# Fitting a helical minibinder to a plant RNase III domain-containing protein

How can a small protein grip a surface where acids, bases and exposed backbone lie among hydrophobic side chains? Each polar group it covers gives up water and needs a replacement partner. That is the problem posed by this target, an RNase III domain-containing protein from flowering plants (Mesangiospermae).

Target sequence: MPSVCFTLFSVLLIASLPNFQGYATSDLHIRSSSPFSVALETLQKQLGYTFKSIHLLRRAMTHASFSEENNKALSILGANVIETAVSFQSLSKDIDISSKDLNLIIAEISKVESSCTGDASRLGLQKVVRVSPKTNSSAPSVVCGAFRAIFGAIAIDAANCDAAGKVFWDVHGAKLGVALPF

Starting binder, 91 residues: LEVILKFLTEKDLEEMRQLAIKVQKAAKNNEEPSKLILEADILEFKIMNKINEVDDPSLKDDKKEVKRLADKFFRFQGDLLESVKKKRAAQ

A model of the two together, with the target as the first chain:
Amino acid sequence: MPSVCFTLFSVLLIASLPNFQGYATSDLHIRSSSPFSVALETLQKQLGYTFKSIHLLRRAMTHASFSEENNKALSILGANVIETAVSFQSLSKDIDISSKDLNLIIAEISKVESSCTGDASRLGLQKVVRVSPKTNSSAPSVVCGAFRAIFGAIAIDAANCDAAGKVFWDVHGAKLGVALPF
Amino acid sequence: LEVILKFLTEKDLEEMRQLAIKVQKAAKNNEEPSKLILEADILEFKIMNKINEVDDPSLKDDKKEVKRLADKFFRFQGDLLESVKKKRAAQ
């Protein structure tokens, strides 16, 4: 009901109704901007995950500077997905790992200035994330937020945090054919 | 309406209206949506950037509300187009 109400009673649509000649010659030059939906198709192939609800990936790739429907909450979930995936793998390999060593591993993978930004840059997220004109889409916090939000979005789309964790490992550890020492 | 016109022109609103008409037609007739998906993406960038370029602190609350309305508009158009895309792919 609310989404239908928002659409039917949108002030923007009502404001347009008195227009005399709603003529439809589109003057938009498609070549003047990189299409967001095309970039999202490429990103899904890079991730090896196809979204059932593409709006989740659109939201994950939208910085708070651009839109109120943005990636902040998804990034929180995504950070938890990554830490869970790391903790699970570490304990599965060595149940006797110390909490100190586990925290060091988690901190290293979660660091914005290293692993998170590096993974985001390999996916080219600086070219996908929507930001306002005054926001740097290549800033480490921006690309890392979007990277984390991808896994929050996958977890919601699949209704399964483990599915998101698997995609994280594919992207982080081996997606480009190089095993990382960490 | 008067709040929206602090950020967008009548021409901007007419472009949004025309997009909505095209999208409804494509959804009704199960038309191939690829060009409209691109058109919607381009218009969304234009509209959101125009709203975001307004830096008047006295308009902060109005700016947030107009962005919310624009978000809902473009999400609805996008959801319709993706539904058509999925329906056609299943055939």
């Amino acid at each position: 009901m609310p989404s239908v109400c928002f659409t039917l009673f949108s002030v923007l649509l009502i404001a347009s109704l008195p227009n005399f000649q709603g003529y439809a010659t589109s003057d938009l030059h498609i070549r003047s901007s990189s299409p967001f939906s095309v970039a999202l198709e490429t990103l899904q192939k890079q991730l090896g995950y196809t979204f059932k609800s593409i709006h989740l990936l659109r939201r994950a790739m939208t910085h708070a500077s651009f839109s109120e429907e943005n990636n902040k909450a998804l990034s929180i979930l995504g950070a938890n997905v990554i830490e869970t995936a790391v903790s699970f793998q570490s304990l599965s390999k060595d149940i006797d790992i110390s909490s100190k060593d586990l925290n060091l591993i988690i901190a290293e993978i979660s660091k914005v200035e290293s692993s998170c930004t590096g993974d985001a840059s390999r996916l080219g997220l600086q070219k996908v994330v929507r930001v306002s004109p005054k926001t740097n889409s290549s800033a480490p916090s921006v690309v890392c937020g979007a990277f984390r939000a991808i896994f929050g979005a996958i977890a919601i789309d699949a209704a399964n945090c483990d599915a998101a964790g698997k995609v994280f490992w594919d992207v982080h550890g081996a997606k480009l054919g190089v095993a990382l020492p960490f | 309406l008067e709040v929206i016109l602090k950020f967008l022109t009548e021409k901007d609103l007419e472009e949004m209206r025309q997009l909505a008409i095209k999208v409804q037609k494509a959804a009704k007739n199960n038309e191939e949506p690829s060009k409209l998906i691109l058109e919607a993406d381009i218009l969304e960038f234009k509209i959101m950037n125009k709203i975001n370029e307004v830096d008047d602190p006295s308009l902060k609350d109005d700016k947030k509300e107009v962005k919310r309305l624009a978000d809902k508009f473009f999400r609805f158009q996008g959801d319709l187009l993706e539904s058509v895309k999925k329906k056609r792919a299943a055939q």

All structures here are predictions, and all outcomes are computed from their interfaces rather than measured. Each design mutates the incumbent, the best binder so far.

## R68→F and E82→I

Q: In binder helix 4, R68 rests against target E68 and E82 grazes target I54. What if both become hydrophobic?

A: The calculation strongly disfavors the pair. The binder cannot be placed reliably, so contacts cannot explain the loss.

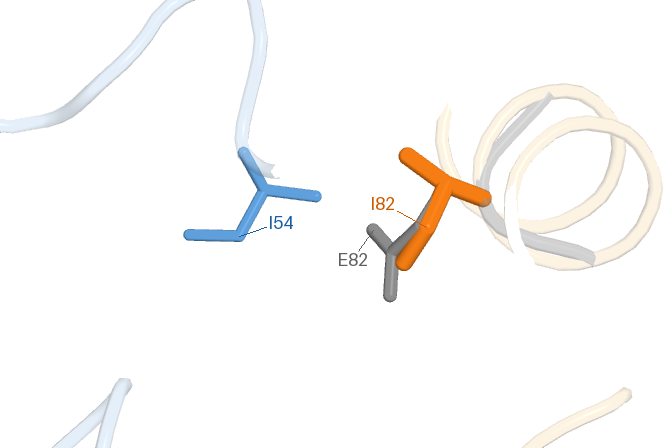
E82→I near target I54, overlaid on the earlier pose, with the old side chain gray, the new one orange and target residues blue. Only one of the repeated predictions is pictured each time, with dashes for its possible hydrogen bonds; the description keeps to bonds found in a majority of the models.

## L69→M

Q: Binder L69, in helix 4, has no steady target partner. How does methionine fare?

A: It is favored, and this design becomes the incumbent. In a shifted pose, M69 meets target F9 and binder K67 reaches target S67. Methionine's flexibility may help it settle against the aromatic ring.

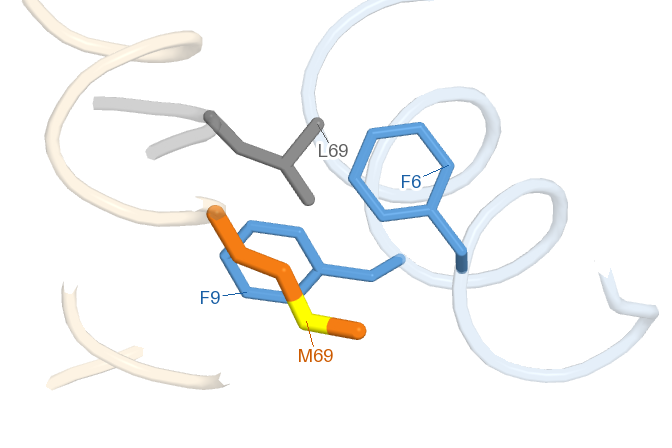
L69→M with target F6 and F9.

## I4→L

Q: Binder I4, in helix 1, also touches target F9. What does its isomer leucine do?

A: The calculation is indifferent, and I4 stays. Leucine loses the contact while binder E39 gains one with target L28, possibly an even trade.

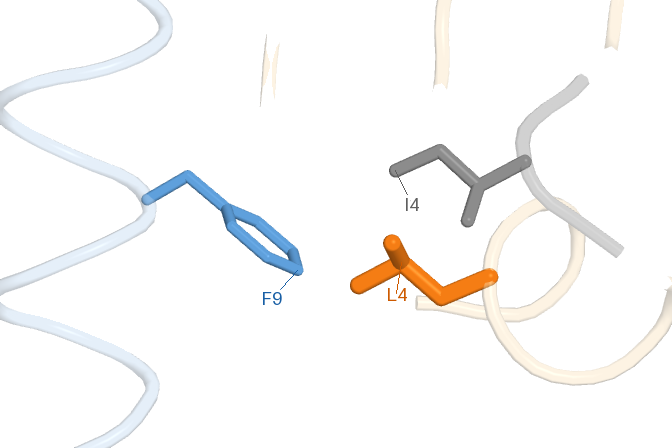
I4→L with target F9.

## E39→W, D41→V and E82→R

Q: In binder helix 3, E39 brushes target L28, while D41 hydrogen-bonds to target S37 and forms a salt bridge with target R58. Binder E82 touches target I54. What if all three change?

A: This design is heavily disfavored, and no dependable pose emerges. Valine cannot make aspartate's polar bonds, a plausible cause, though the other mutations may contribute.

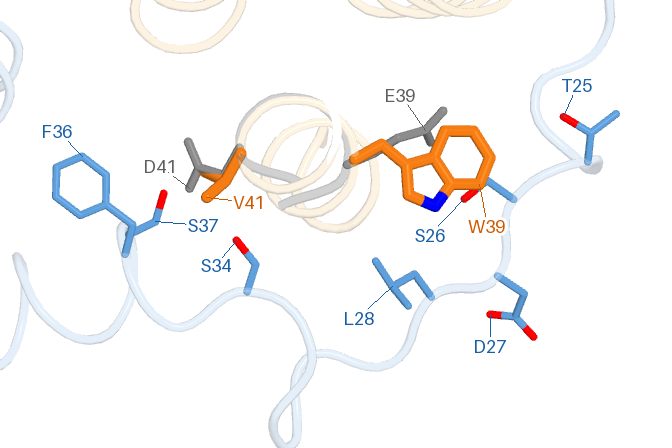
D41→V and E39→W overlaid on the earlier pose, with target residues including L28, F36 and S37.

## K22→S, M48→F and K67→H

Q: Binder K22 (helix 2) skims target T25, binder M48 (helix 3) lies against target F66 and S67, and binder K67 (helix 4) touches that same serine. How do their replacements compare?

A: They are disfavored together. The pose shifts: S22 has no steady partner, F48 keeps methionine's neighbors, and H67 adds target E68. Rigid rings may suit this loop less well than flexible chains, but the contacts leave the cause unclear.

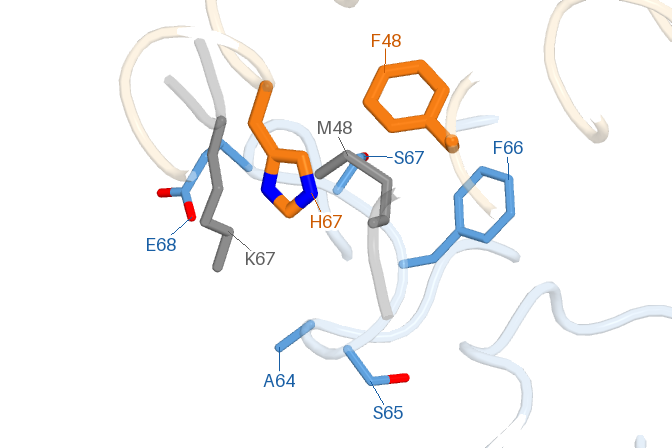
K67→H and M48→F beside the target loop from A64 to E68.

## K11→A, I42→K and G78→F

Q: Binder I42 (helix 3) touches target S33 and S34, while binder K11 (helix 2) and G78 (helix 4) lack steady partners. What comes of mutating all three?

A: The calculation favors the combination, making it the incumbent. The pose shifts, and of the new residues only F78 makes steady contact, with target R58. Aromatic rings pair well with arginine's flat, charged group, which may explain the gain, although G78→F is not tested alone.

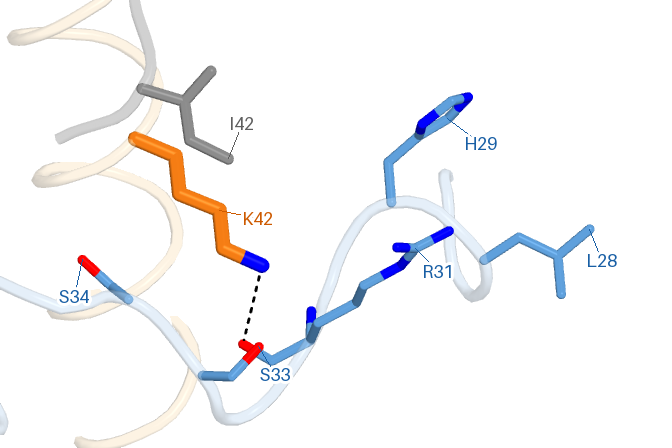
I42→K with target L28, H29, R31, S33 and S34.

## E10→L, L38→I and K42→I

Q: Binder E10 (helix 2) and K42 make no steady contact, and binder L38 (helix 3) just reaches target V38. Does a more hydrophobic set matter?

A: It is neither favored nor disfavored, so the incumbent stands. Binder L10, I38 and I42 meet target F20, P35 and I30, respectively. The shifted pose separates binder R17 from target I14, perhaps offsetting those additions.

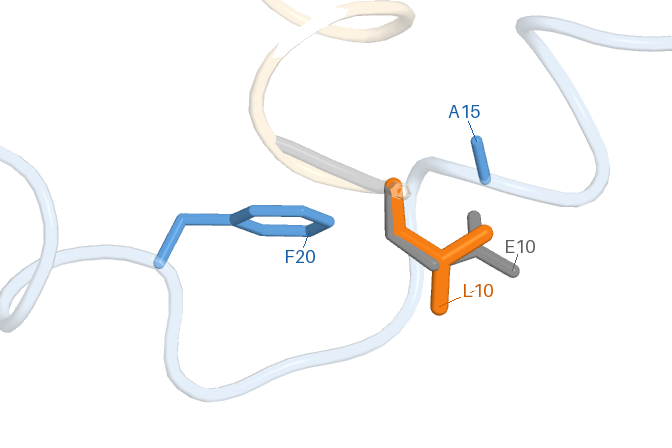
E10→L with target A15 and F20, the old binder overlaid on the new pose.

## F45→R and E65→Q

Q: Binder F45 (helix 3) leans on target F66, while binder E65 (helix 4) has no steady partner. What do arginine and glutamine bring?

A: The pair is favored and carried forward. R45 only brushes target F36, F66 and R130, and Q65 makes no lasting contact, so the contacts do not explain the gain.

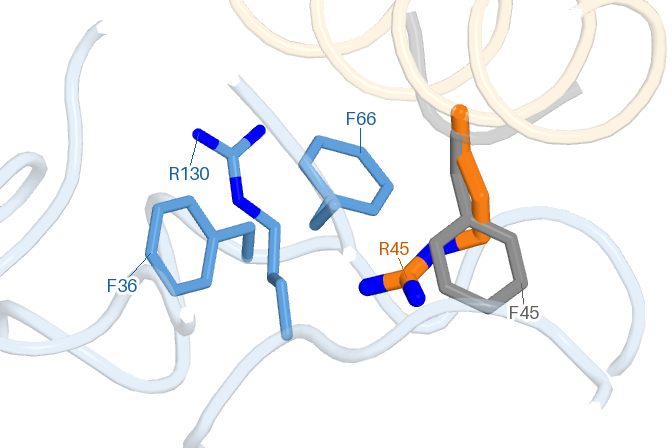
F45→R with target F36, F66 and R130.

## D71→E

Q: Binder D71, in helix 4, hydrogen-bonds to target S67 and the backbone of target E68 and E69. What if the acid is one carbon longer?

A: Glutamate is disfavored. It loses the backbone bond to target E69 and sits near that residue's negative charge, while the shifted pose breaks binder K67's bond to the target S65 backbone. Aspartate's shorter reach probably fits this loop better.

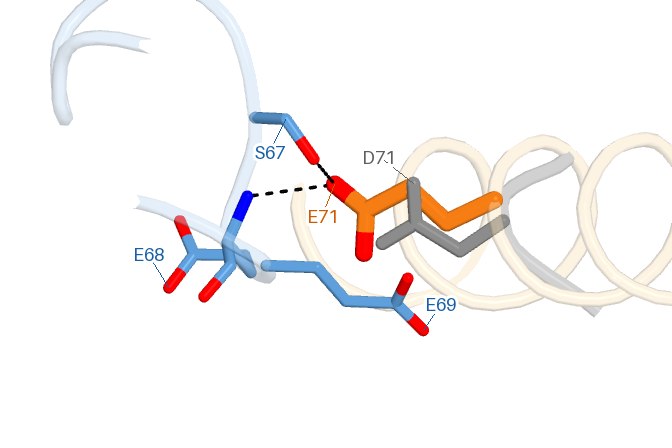
D71→E with target S67, E68 and E69, the old binder overlaid on the new pose.

## E53→M

Q: Binder E53, in helix 3, lightly touches target P133 and K134. How does methionine compare?

A: The calculation has no preference, and E53 remains. M53 sits more fully against both residues in a shifted pose, suggesting that extra packing here is worth little.

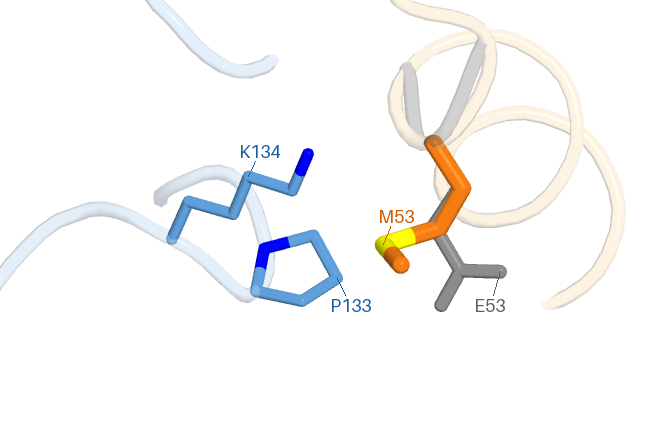
E53→M with target P133 and K134, the old binder overlaid on the new pose.

## K67→N, R75→N and F78→W

Q: Binder K67 bonds to the target S65 backbone, and binder F78 touches target R58. Between them in helix 4, R75 hydrogen-bonds to target H55 and pairs with target E69, despite target R59's positive charge nearby. What follows from replacing all three?

A: The result is strongly disfavored. N67 moves to target S67 and E68, W78 touches target H55 and R58, and binder N52 leaves target S132. N75 makes only a hydrogen bond to target E69. The lost salt bridge may matter, but no mutation is isolated.

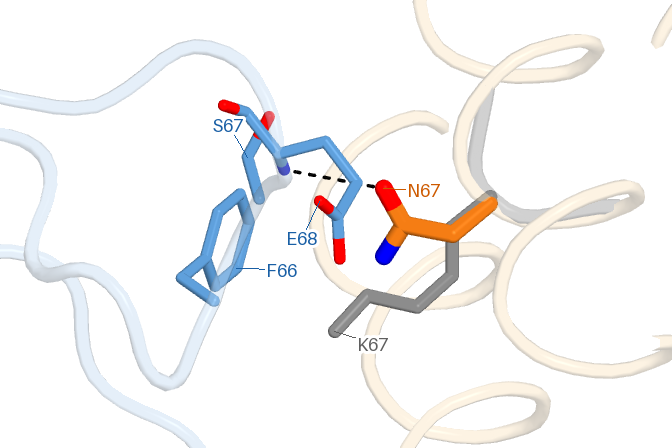
K67→N with target F66, S67 and E68, the old binder overlaid on the new pose.

## N52→I and F78→Y

Q: Binder N52, in helix 3, hydrogen-bonds to the backbone of target S65 and F66 and touches target S132. What if it becomes isoleucine while binder F78, beside target R58, gains a hydroxyl?

A: The calculation disfavors this by a wide margin. Y78 adds a hydrogen bond to target R58, and I52 touches target F66 and S132. However, the pose shifts and the loop's backbone loses its bonds to binder positions 52 and 67, likely the larger effect.

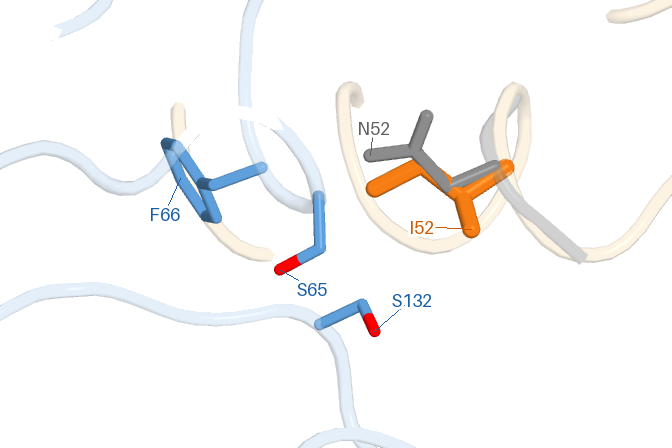
N52→I with target S65, F66 and S132, the old binder overlaid on the new pose.

## D41→Y and F78→I

Q: Binder D41 and F78 both engage target R58, and D41 also bonds to target S37. How do tyrosine and isoleucine fare?

A: They are disfavored. Y41 touches target F36, S37 and R58 without aspartate's polar bonds, and I78 scarcely reaches the arginine. In the shifted pose, target R58 pairs with binder D79 instead of binder D41 and E44, apparently a poor exchange.

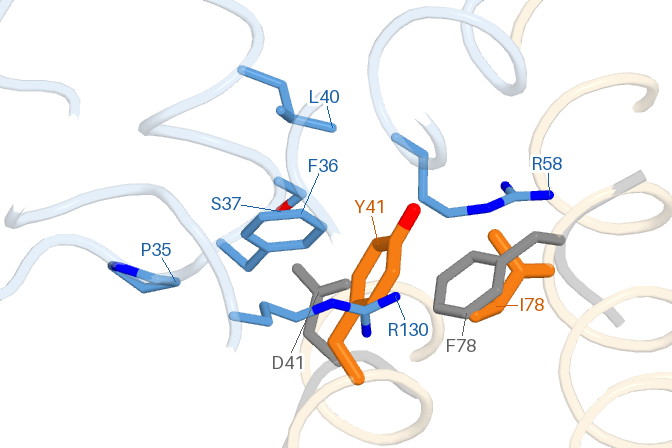
D41→Y and F78→I with target residues including F36, S37 and R58.

## R68→K

Q: Binder R68 lies against target E68. Does the kind of positive side chain matter?

A: Neither is favored over the other, so arginine stays. Lysine keeps the contact despite a shifted pose, suggesting that either long, basic chain serves.

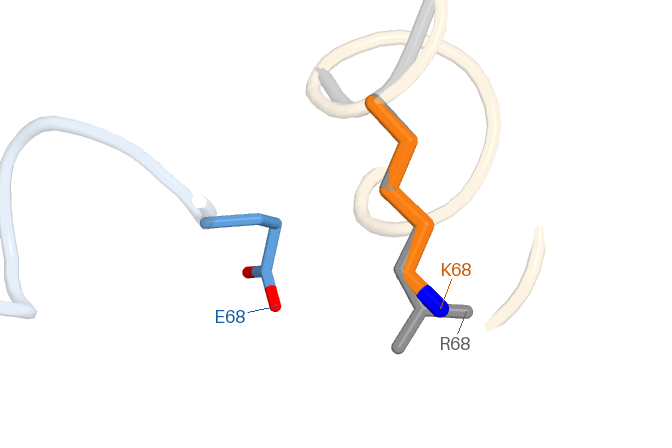
R68→K with target E68, the old binder overlaid on the new pose.

## V3→I, K42→I and M48→H

Q: Binder V3 (helix 1) has no steady partner, binder K42 now grazes target S32 and S33, and binder M48 touches target F66 and S67. What do these mutations do?

A: The calculation finds a near tie, and the incumbent holds. I3 and I42 make no steady contact, while H48 keeps methionine's neighbors and bonds to the target F66 backbone. That gain may be cancelled as binder K67 and D71 lose their bonds to target S65 and S67, respectively.

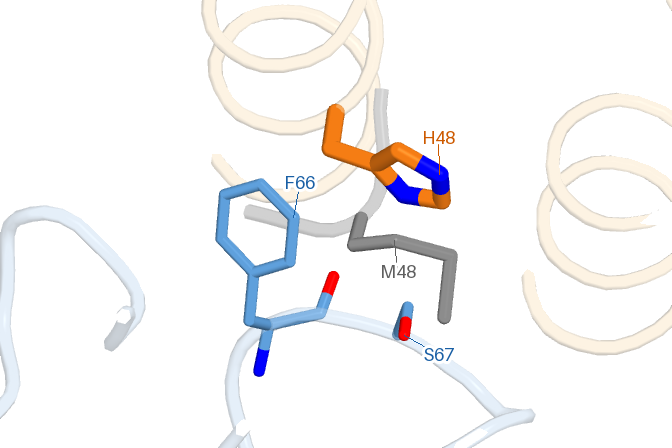
M48→H with target F66 and S67.

## E44→L

Q: Binder E44, in helix 3, forms salt bridges with target R58 and R130. What happens with leucine?

A: This single mutation is sharply disfavored, and the pose becomes uncertain. The arginines probably need a negative partner, which leucine cannot supply.

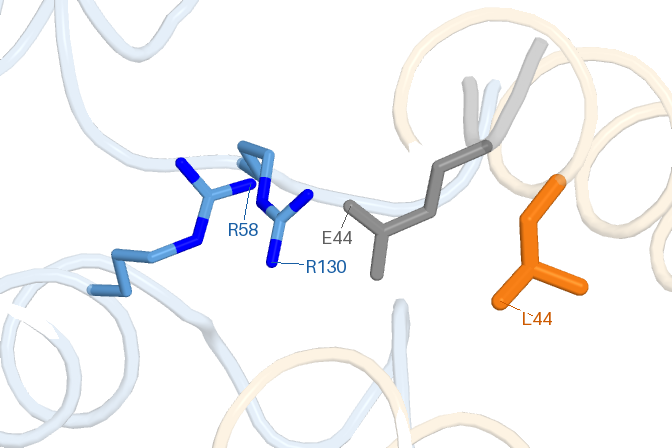
E44→L overlaid on the earlier pose, with target R58 and R130.

## What this target wants

The best design comes from the F45→R and E65→Q step and also carries L69→M, K11→A, I42→K and G78→F. The calculation strongly favors it over the start, and its predicted interface is confident.

Final sequence: LEVILKFLTEADLEEMRQLAIKVQKAAKNNEEPSKLILEADKLERKIMNKINEVDDPSLKDDKKQVKRMADKFFRFQFDLLESVKKKRAAQ

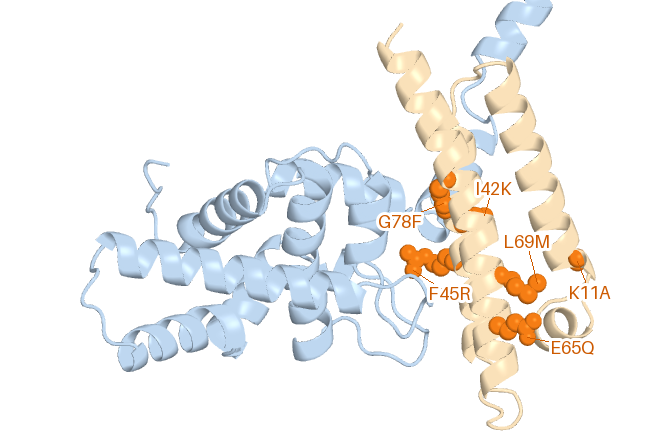
The final complex, with the target pale blue, the binder pale orange and side chains that differ from the start as orange spheres.

The predictions favor a largely polar interface carried by binder helices 3 and 4. Binder acids D41 and E44 meet target R58, and E44 also engages target R130. Along the target loop from S65 to E69, the favored designs supply hydrogen bonds from short binder side chains, N52 and D71, supported by the longer, basic K67 and R75. Single mutations support E44 and D71, while the others are inferred from combinations.

Around this core, the predictions favor methionine at binder position 69 and designs with phenylalanine at 78, and they accept arginine or lysine at 68. They argue against lengthening D71 or trading the core's polar residues for hydrophobic ones. Extra hydrophobic contact at binder positions 10, 38, 42 and 53 brings no net predicted gain in these designs.